Designing a minibinder against the toxin RelE

The binder covers a surface of RelE, an addiction module toxin from the Parcubacteria group, made of an arginine-rich helix, two loops with exposed hydrophobic side chains, and strands carrying further arginines. All structures and binding outcomes here come from computation, not measurement.

Target sequence: MEIVFSNARAQKFFENIDKHIRPRVVRGLELLERYGNALGMPHSKALGGGLFELRIIGITHIRFVYAFSRNRIFILHIFHKKTVRIAQHDIAYARAQFKAWRRGIA

Starting binder, 79 residues: NFEEIYKSLGSVIKILDKAEDIASHSSLANVAKEVAKIFEKLAKLYKKIGSEEGKEKAELYEDLKDFFEDIAKDYEKAQ

In silico complex, binder last:
Amino acid sequence: MEIVFSNARAQKFFENIDKHIRPRVVRGLELLERYGNALGMPHSKALGGGLFELRIIGITHIRFVYAFSRNRIFILHIFHKKTVRIAQHDIAYARAQFKAWRRGIA
Amino acid sequence: NFEEIYKSLGSVIKILDKAEDIASHSSLANVAKEVAKIFEKLAKLYKKIGSEEGKEKAELYEDLKDFFEDIAKDYEKAQ
């Protein structure tokens, strides 16, 4: 299943991920690409509304928000988890990106 | 039996998810190793089924076991 960055902001974030944590991030994406929706906890958490969060567990605190469409995986947003609580505006941003994208596909 | 294994996995995952911000790296390394052992058990159980679906799940859980073994090593290096 192919992974696609839905916007330039997400792609730029990915390109600038620190080289010391990049191997773990790349491996997490490889698992998502290979297993798709079969990838469950602890790597993937359903956020509701067709959105999922890929969690790069370990020293890194990176989260990918993604959705499935037409046998592809769309990365909608990438962010650092700064605290125990998930930043509400990051999830709201990802939901807005997904809503706009669904209207274009419907 | 599968239900018991998945329940144990959920409990350990909650520890990892919360503890990333507040626990020592050595403690997190041990939790990650425990998660890897759980995935190893799941992989072995699915191999015994021998179906096409069972083989696919066994491969998934072997890859997840390896991923958490690498996470444990990352935490050990960060000490």

The binder's third helix makes most of the initial contacts. Its Phe67 lies against target Arg24, Arg27, Gly28, Leu31 and His43, flanked by aspartates that pair with target Arg34 and Arg24. From the first helix, Ile13 covers target Met41 and Pro42, while Asp17 and Glu20 pair with target Arg55 and Arg63. Each trial makes substitutions in the reference, meaning the best binder so far, and is compared with it.

Trial 1 changes Asp63 to Tyr and Asp70 to Glu, and is predicted to weaken binding greatly. In the reference these third-helix aspartates form salt bridges with target Arg34 and Arg24, respectively. Tyrosine cannot replace that charge, but the variant has no reliable placement on the target, so its contacts cannot tell us which substitution is responsible.

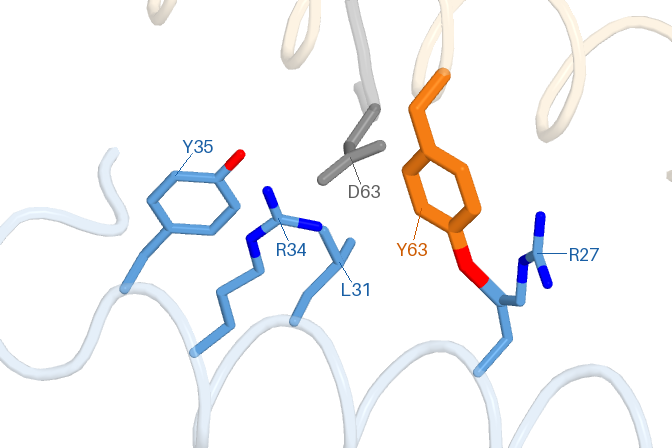
Asp63 to Tyr beside target Arg27, Leu31, Arg34 and Tyr35, with the old side chain gray, the new one orange and target residues blue. Dashes in these pictures mark polar contacts in a single prediction; a bond that most other predictions lack is treated as absent in the text.

Trial 2, Phe39 to Tyr in the second helix, is predicted to strengthen binding. The phenylalanine rests on target Pro42, whereas the tyrosine lies against target His43 and hydrogen bonds to it. The added hydroxyl is the likely benefit, although the binder also shifts, losing salt bridges to target Arg55 and Arg63 and gaining hydrogen bonds to target His61. Tyr39 enters the reference.

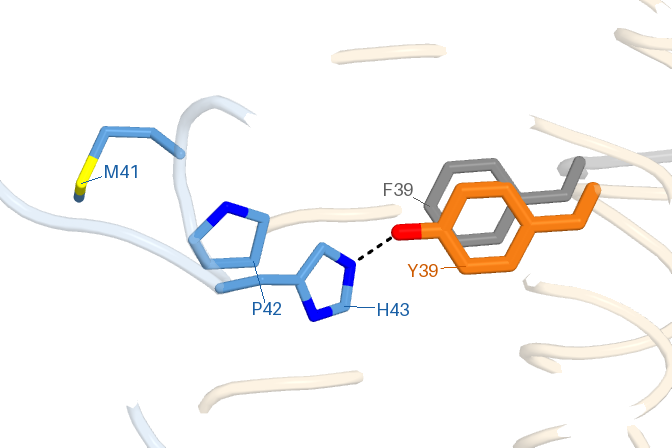
Phe39 to Tyr beside target Met41, Pro42 and His43.

In trial 3, Glu59 to Asp leaves predicted binding about the same. The shorter third-helix acid keeps a backbone hydrogen bond to target Tyr35 but loses the salt bridge to target Arg34. Either that bridge matters little, or a new one between binder Asp17 and target Lys81 compensates. The reference keeps Glu59.

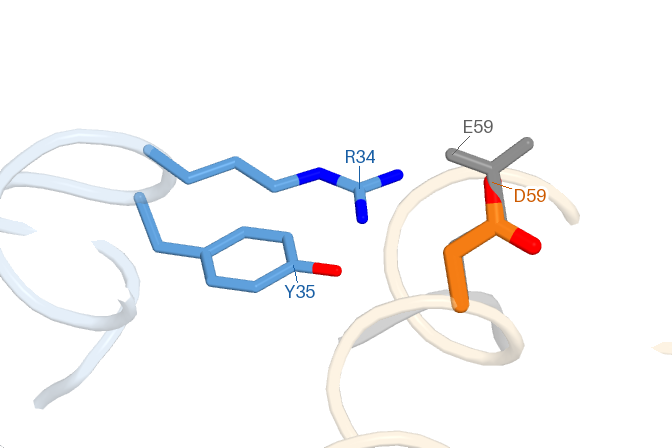
Glu59 to Asp beside target Arg34 and Tyr35.

Trial 4 combines Glu56 to His with Ile71 to Leu, both in the third helix, and is predicted to weaken binding. Position 56 only grazes target Tyr35 either way. Leu71 keeps the contact with target Arg24 and adds target Gly58, while binder Asp74 loses target Ile59. These small changes do not clearly explain the result.

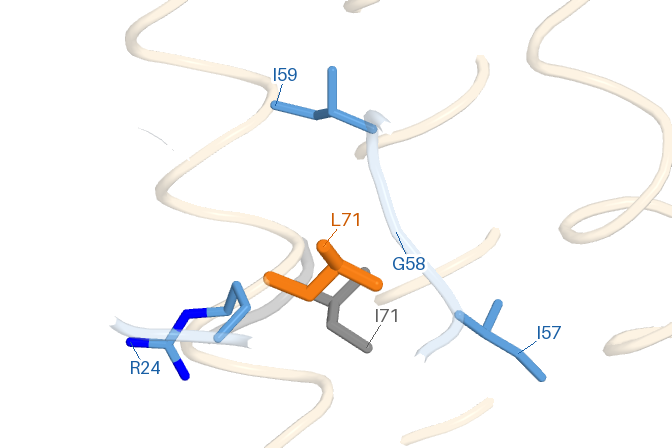
Ile71 to Leu among target Arg24, Ile57, Gly58 and Ile59.

Val12 to Ala with Tyr39 to Phe, in trial 5, is predicted to weaken binding. Position 12, in the first helix, has no lasting target contact in either form. Phe39 gives up both the hydrogen bond and the packing with target His43, which, taken with trial 2, points to the missing hydroxyl.

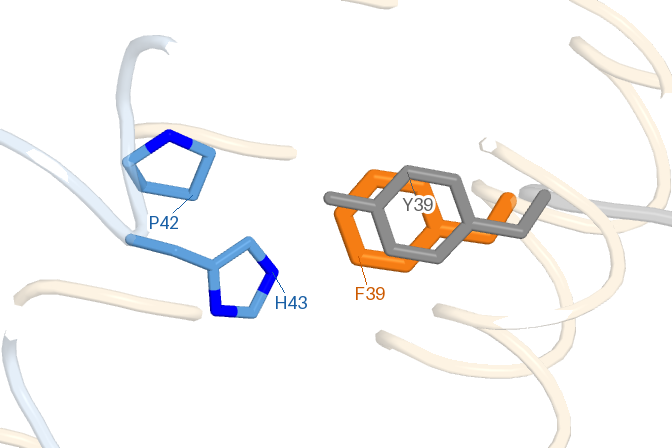
Tyr39 to Phe beside target Pro42 and His43.

Trial 6 pairs Val12 to Ala with Phe68 to Met and is predicted to strengthen binding. Ala12 stays off the target, and Met68, in the third helix, keeps target His43 but releases target Ile57. The first helix regains its contacts with target Met41, Arg55 and Arg63 through Ile13, Asp17 and Glu20, while losing some others. A flexible methionine may let the helices settle better, but neither substitution is tested alone. Both carry forward.

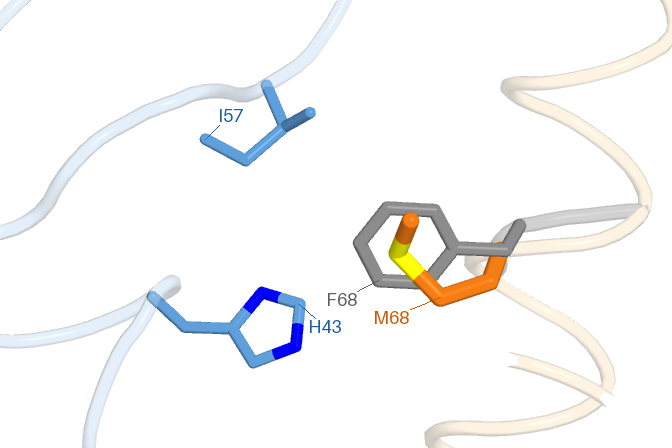
Phe68 to Met beside target His43 and Ile57.

Tyr39 to Asp, the substitution in trial 7, is predicted to weaken binding sharply. The hydrogen bond to target His43 disappears, no stable contact replaces it, and the binder moves. Aspartate is probably too short to span the gap, so polarity alone does not seem to be enough.

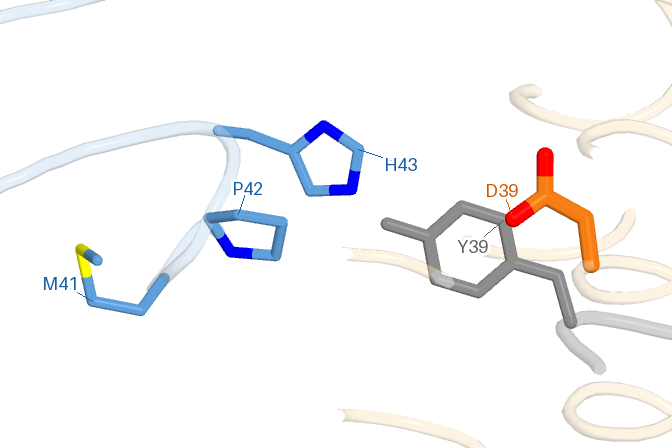
Tyr39 to Asp beside target Met41, Pro42 and His43.

Trial 8 changes Leu16 to Tyr and Asp70 to Tyr, which is predicted to weaken binding. On the first helix, Tyr16 rests on target Ile57, which leucine only brushes. Tyr70 lies against target Arg24 and Arg27 but lacks the aspartate's backbone hydrogen bond to the former. Binder Asp63 also loses its salt bridge to target Arg27, so the added packing may not repay the lost polar contacts.

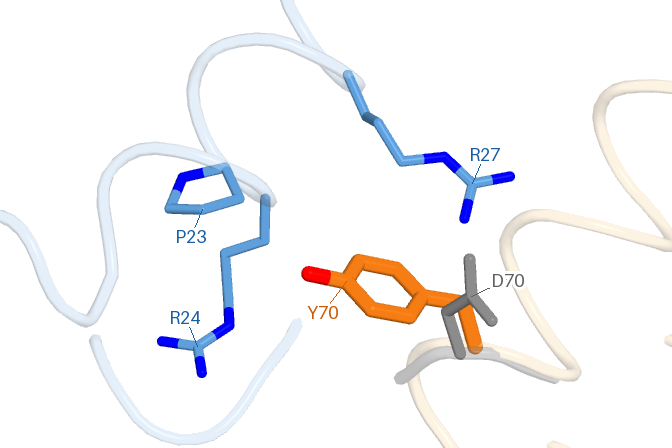
Asp70 to Tyr beside target Pro23, Arg24 and Arg27.

In trial 9, Ile13 to Leu and Asp21 to Asn are together predicted to weaken binding. Leu13 holds target Pro42 but loses target Met41. Asp21, also in the first helix, hydrogen bonds to target His61 and the backbone of target Val84, whereas asparagine scarcely reaches that histidine. Both substitutions thin the interface, and either could be responsible.

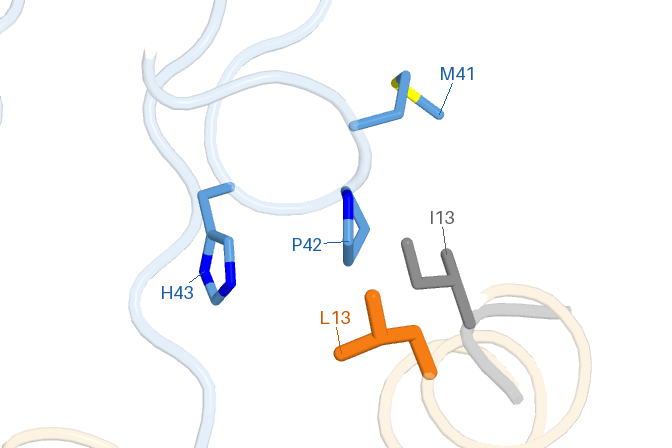
Ile13 to Leu beside target Met41, Pro42 and His43.

Trial 10, Leu60 to Gln with Asp70 to Gly, is predicted to weaken binding. Gln60 stays against target Tyr35 but exchanges packing on target Ala38 for a hydrogen bond to its backbone. Gly70 retains the backbone hydrogen bond to target Arg24, with no side chain left to lean on it. Glycine may also destabilize the third helix, which carries both positions.

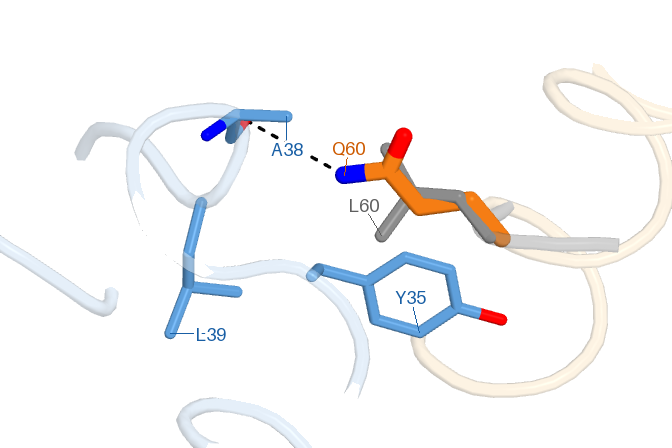
Leu60 to Gln beside target Tyr35, Ala38 and Leu39.

With Asp63 to Ser and Leu64 to Phe, trial 11 is predicted to weaken binding considerably. Serine preserves the hydrogen bond to target Tyr35 but loses the salt bridges to target Arg27 and Arg34. Next door, Phe64 keeps target His43 and adds target Leu39. The missing charge is a plausible cause, though the larger ring could also disturb how the helix sits.

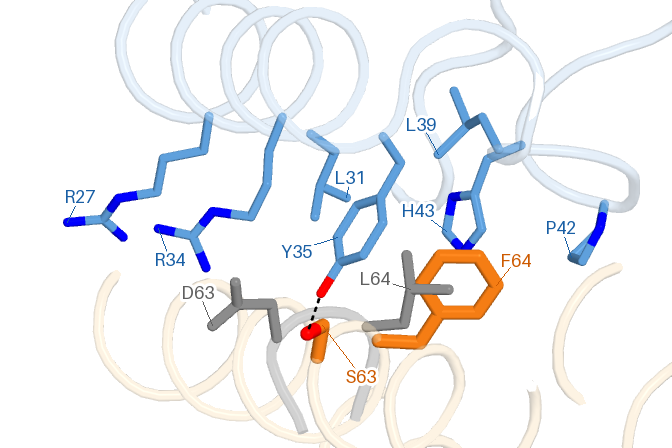
Asp63 to Ser and Leu64 to Phe among target Arg27, Arg34, Tyr35, Leu39 and His43.

Trial 12 changes Glu20 to Asp and Leu60 to Gln, and is predicted to weaken binding. Asp20 still pairs with target Arg63 and now hydrogen bonds to target His61 instead of packing against it. Gln60 again replaces nonpolar contact at target Ala38 with a hydrogen bond. Alongside trial 10, this suggests leucine suits that patch better, although glutamine is never tested alone.

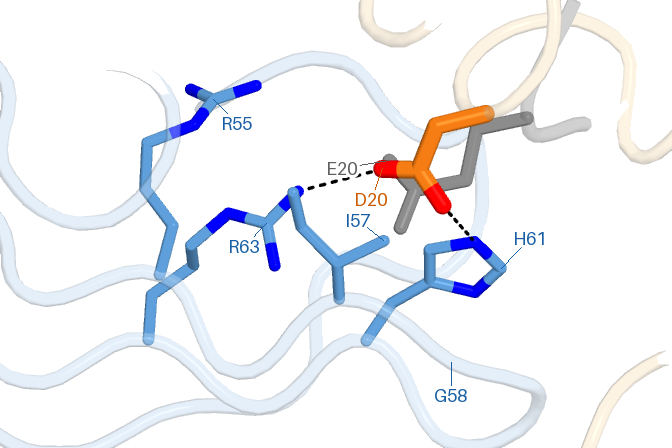
Glu20 to Asp among target Arg55, Ile57, His61 and Arg63.

Leu16 to Gln and Ala78 to Gln, in trial 13, are predicted to weaken binding greatly. Gln16 sits more firmly on target Ile57 than leucine does, while Gln78, at the end of the third helix, loses a faint contact with target Ile59. The whole binder repositions, parting its Ile13 from target Met41 and its Glu59 from target Arg34. That movement may matter more than either local change.

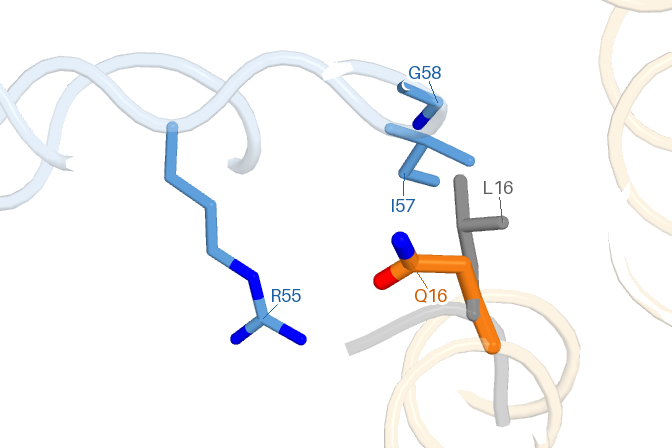
Leu16 to Gln near target Arg55, Ile57 and Gly58, with the old binder superimposed on the new pose.

Trial 14 introduces Asp17 to Arg and Asp21 to Ala, a pair predicted to weaken binding. Arg17 puts a positive charge beside target Arg55, where the aspartate forms a salt bridge. Ala21 loses the contacts with target His61 and Val84. Repulsion and reduced contact probably both contribute.

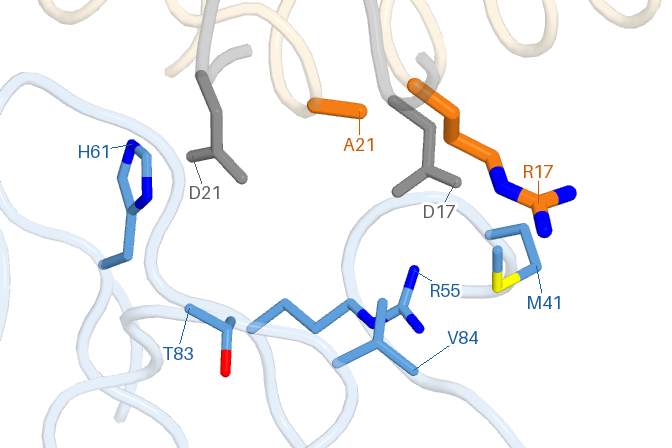
Asp17 to Arg and Asp21 to Ala near target Arg55, His61 and Val84.

In trial 15, Leu60 to Phe plus Leu64 to Ala is predicted to weaken binding severely. The reference leucines cover target Tyr35, Ala38 and His43. No trustworthy arrangement emerges for the variant, so crowding at position 60 and a cavity at position 64 remain guesses.

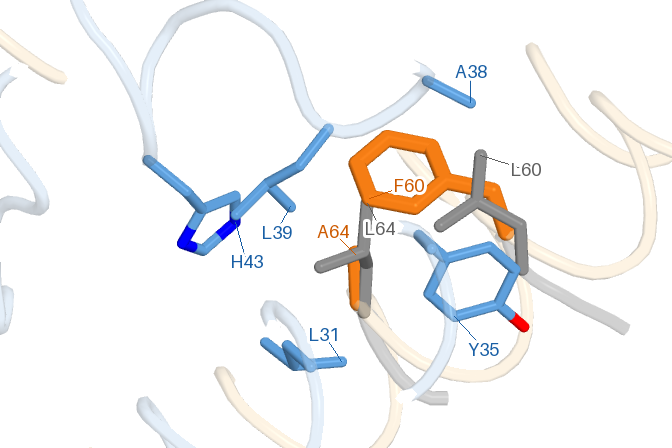
Leu60 to Phe and Leu64 to Ala among target Leu31, Tyr35, Ala38, Leu39 and His43.

Trial 16 changes Asp21 to Phe and His25 to Phe, and is predicted to strengthen binding. Phe21 trades hydrogen bonds for broad packing against target His61 and the target stretch from Lys81 to Val84. Phe25, in the second helix, settles on target Ile59, which histidine hardly reaches. Burying more nonpolar surface is a reasonable explanation, though the credit cannot be divided. Both join the reference.

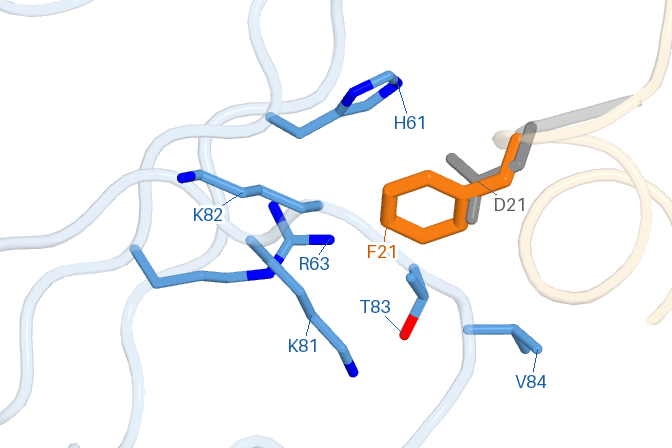
Asp21 to Phe beside target His61, Lys81, Lys82, Thr83 and Val84.

Trial 17 tries Glu59 to Asp in this newer reference, and predicted binding is essentially unchanged. This time aspartate keeps both the salt bridge to target Arg34 and the backbone hydrogen bond to target Tyr35. The two acids appear interchangeable here, and Glu59 stays.

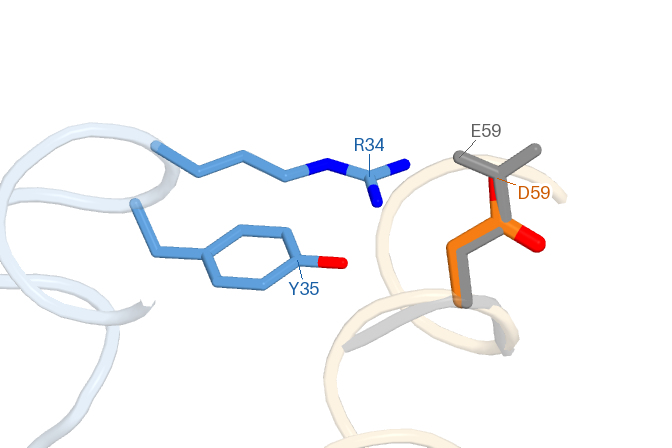
Glu59 to Asp next to target Arg34 and Tyr35.

Ile15 to Asp with Phe67 to Tyr, in trial 18, is predicted to strengthen binding. Position 15, in the first helix, has no persistent target contact before or after. Tyr67 keeps the ring's place on target Arg27, Gly28, Leu31 and His43 but leaves target Arg24. Binder Glu20 and Tyr75 gain hydrogen bonds to the target backbone at Gly58 and Ile59, and binder Met68 reaches target Ile57, while binder Phe21 loses much of its packing. A closer fit to that loop may explain the gain, with neither substitution isolated. Both are kept.

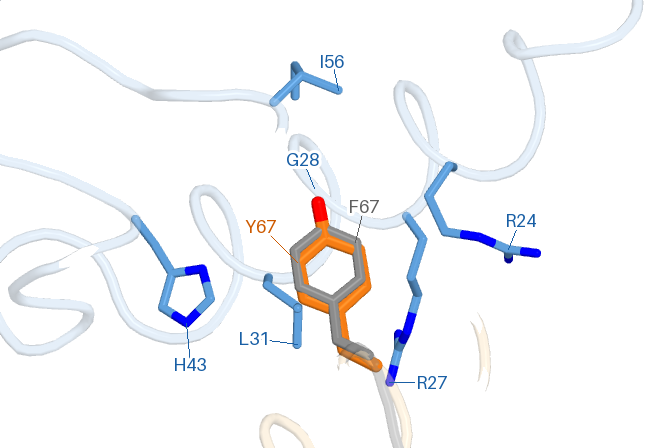
Phe67 to Tyr among target Arg24, Arg27, Gly28, Leu31 and His43.

Trial 19, Lys37 to Arg with Asp70 to Ala, is predicted to weaken binding greatly. Neither residue at position 37, in the second helix, engages the target. Ala70 has a backbone hydrogen bond to target Arg24 in place of the aspartate's packing, and binder Phe25 and Tyr67 lose target Ile59 and Gly28, respectively. Removing an acid beside an arginine may hurt, but the contacts only partly explain so large a drop.

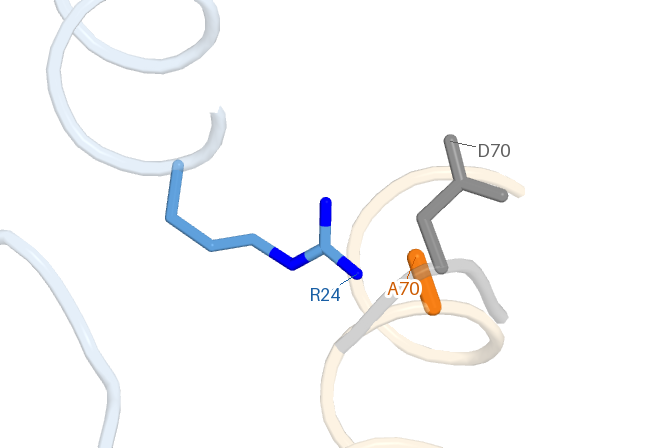
Asp70 to Ala beside target Arg24.

The best design overall is the one from trial 18, predicted to bind far more strongly than the start, with a confidently modelled interface. It carries Val12 to Ala, Ile15 to Asp, Asp21 to Phe, His25 to Phe, Phe39 to Tyr, Phe67 to Tyr and Phe68 to Met.

Final binder: NFEEIYKSLGSAIKDLDKAEFIASFSSLANVAKEVAKIYEKLAKLYKKIGSEEGKEKAELYEDLKDYMEDIAKDYEKAQ

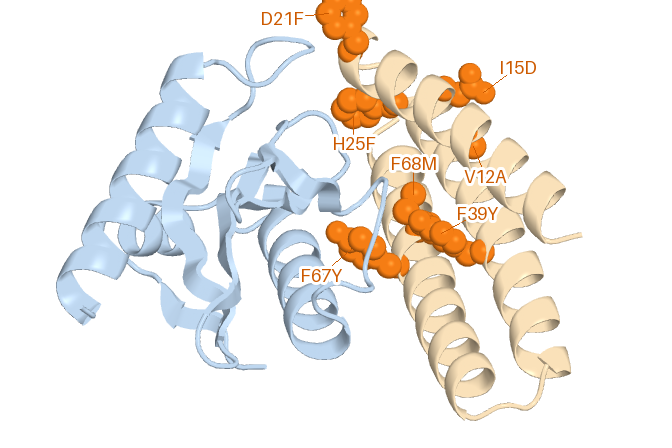
The whole final complex, with the target pale blue, the binder pale orange and side chains that differ from the start as orange spheres.

Against this target, the predictions favor a hydrophobic center bordered by acids. Binder Leu60, Leu64 and an aromatic ring at 67 cover the region around target Tyr35, Leu31 and His43. Binder Ile13 and Leu16 sit on target Pro42, while binder Phe25, Met68, Ile71 and Tyr75 surround the target loop from Ile57 to Ile59. Around them, binder Asp17 and Glu20 face target Arg55, binder Asp63 faces target Arg34, and binder Asp70 and Asp74 face target Arg24. The clearest single preference is tyrosine at binder position 39, long enough to hydrogen bond to target His43, whereas position 59 accepts either acid.

The predictions disfavor shortening that tyrosine or removing its hydroxyl. With less certainty, since the evidence comes from paired substitutions, they also argue against a positive charge at binder position 17, replacing the aspartates at 63 and 70, and making the central leucines polar or very different in size.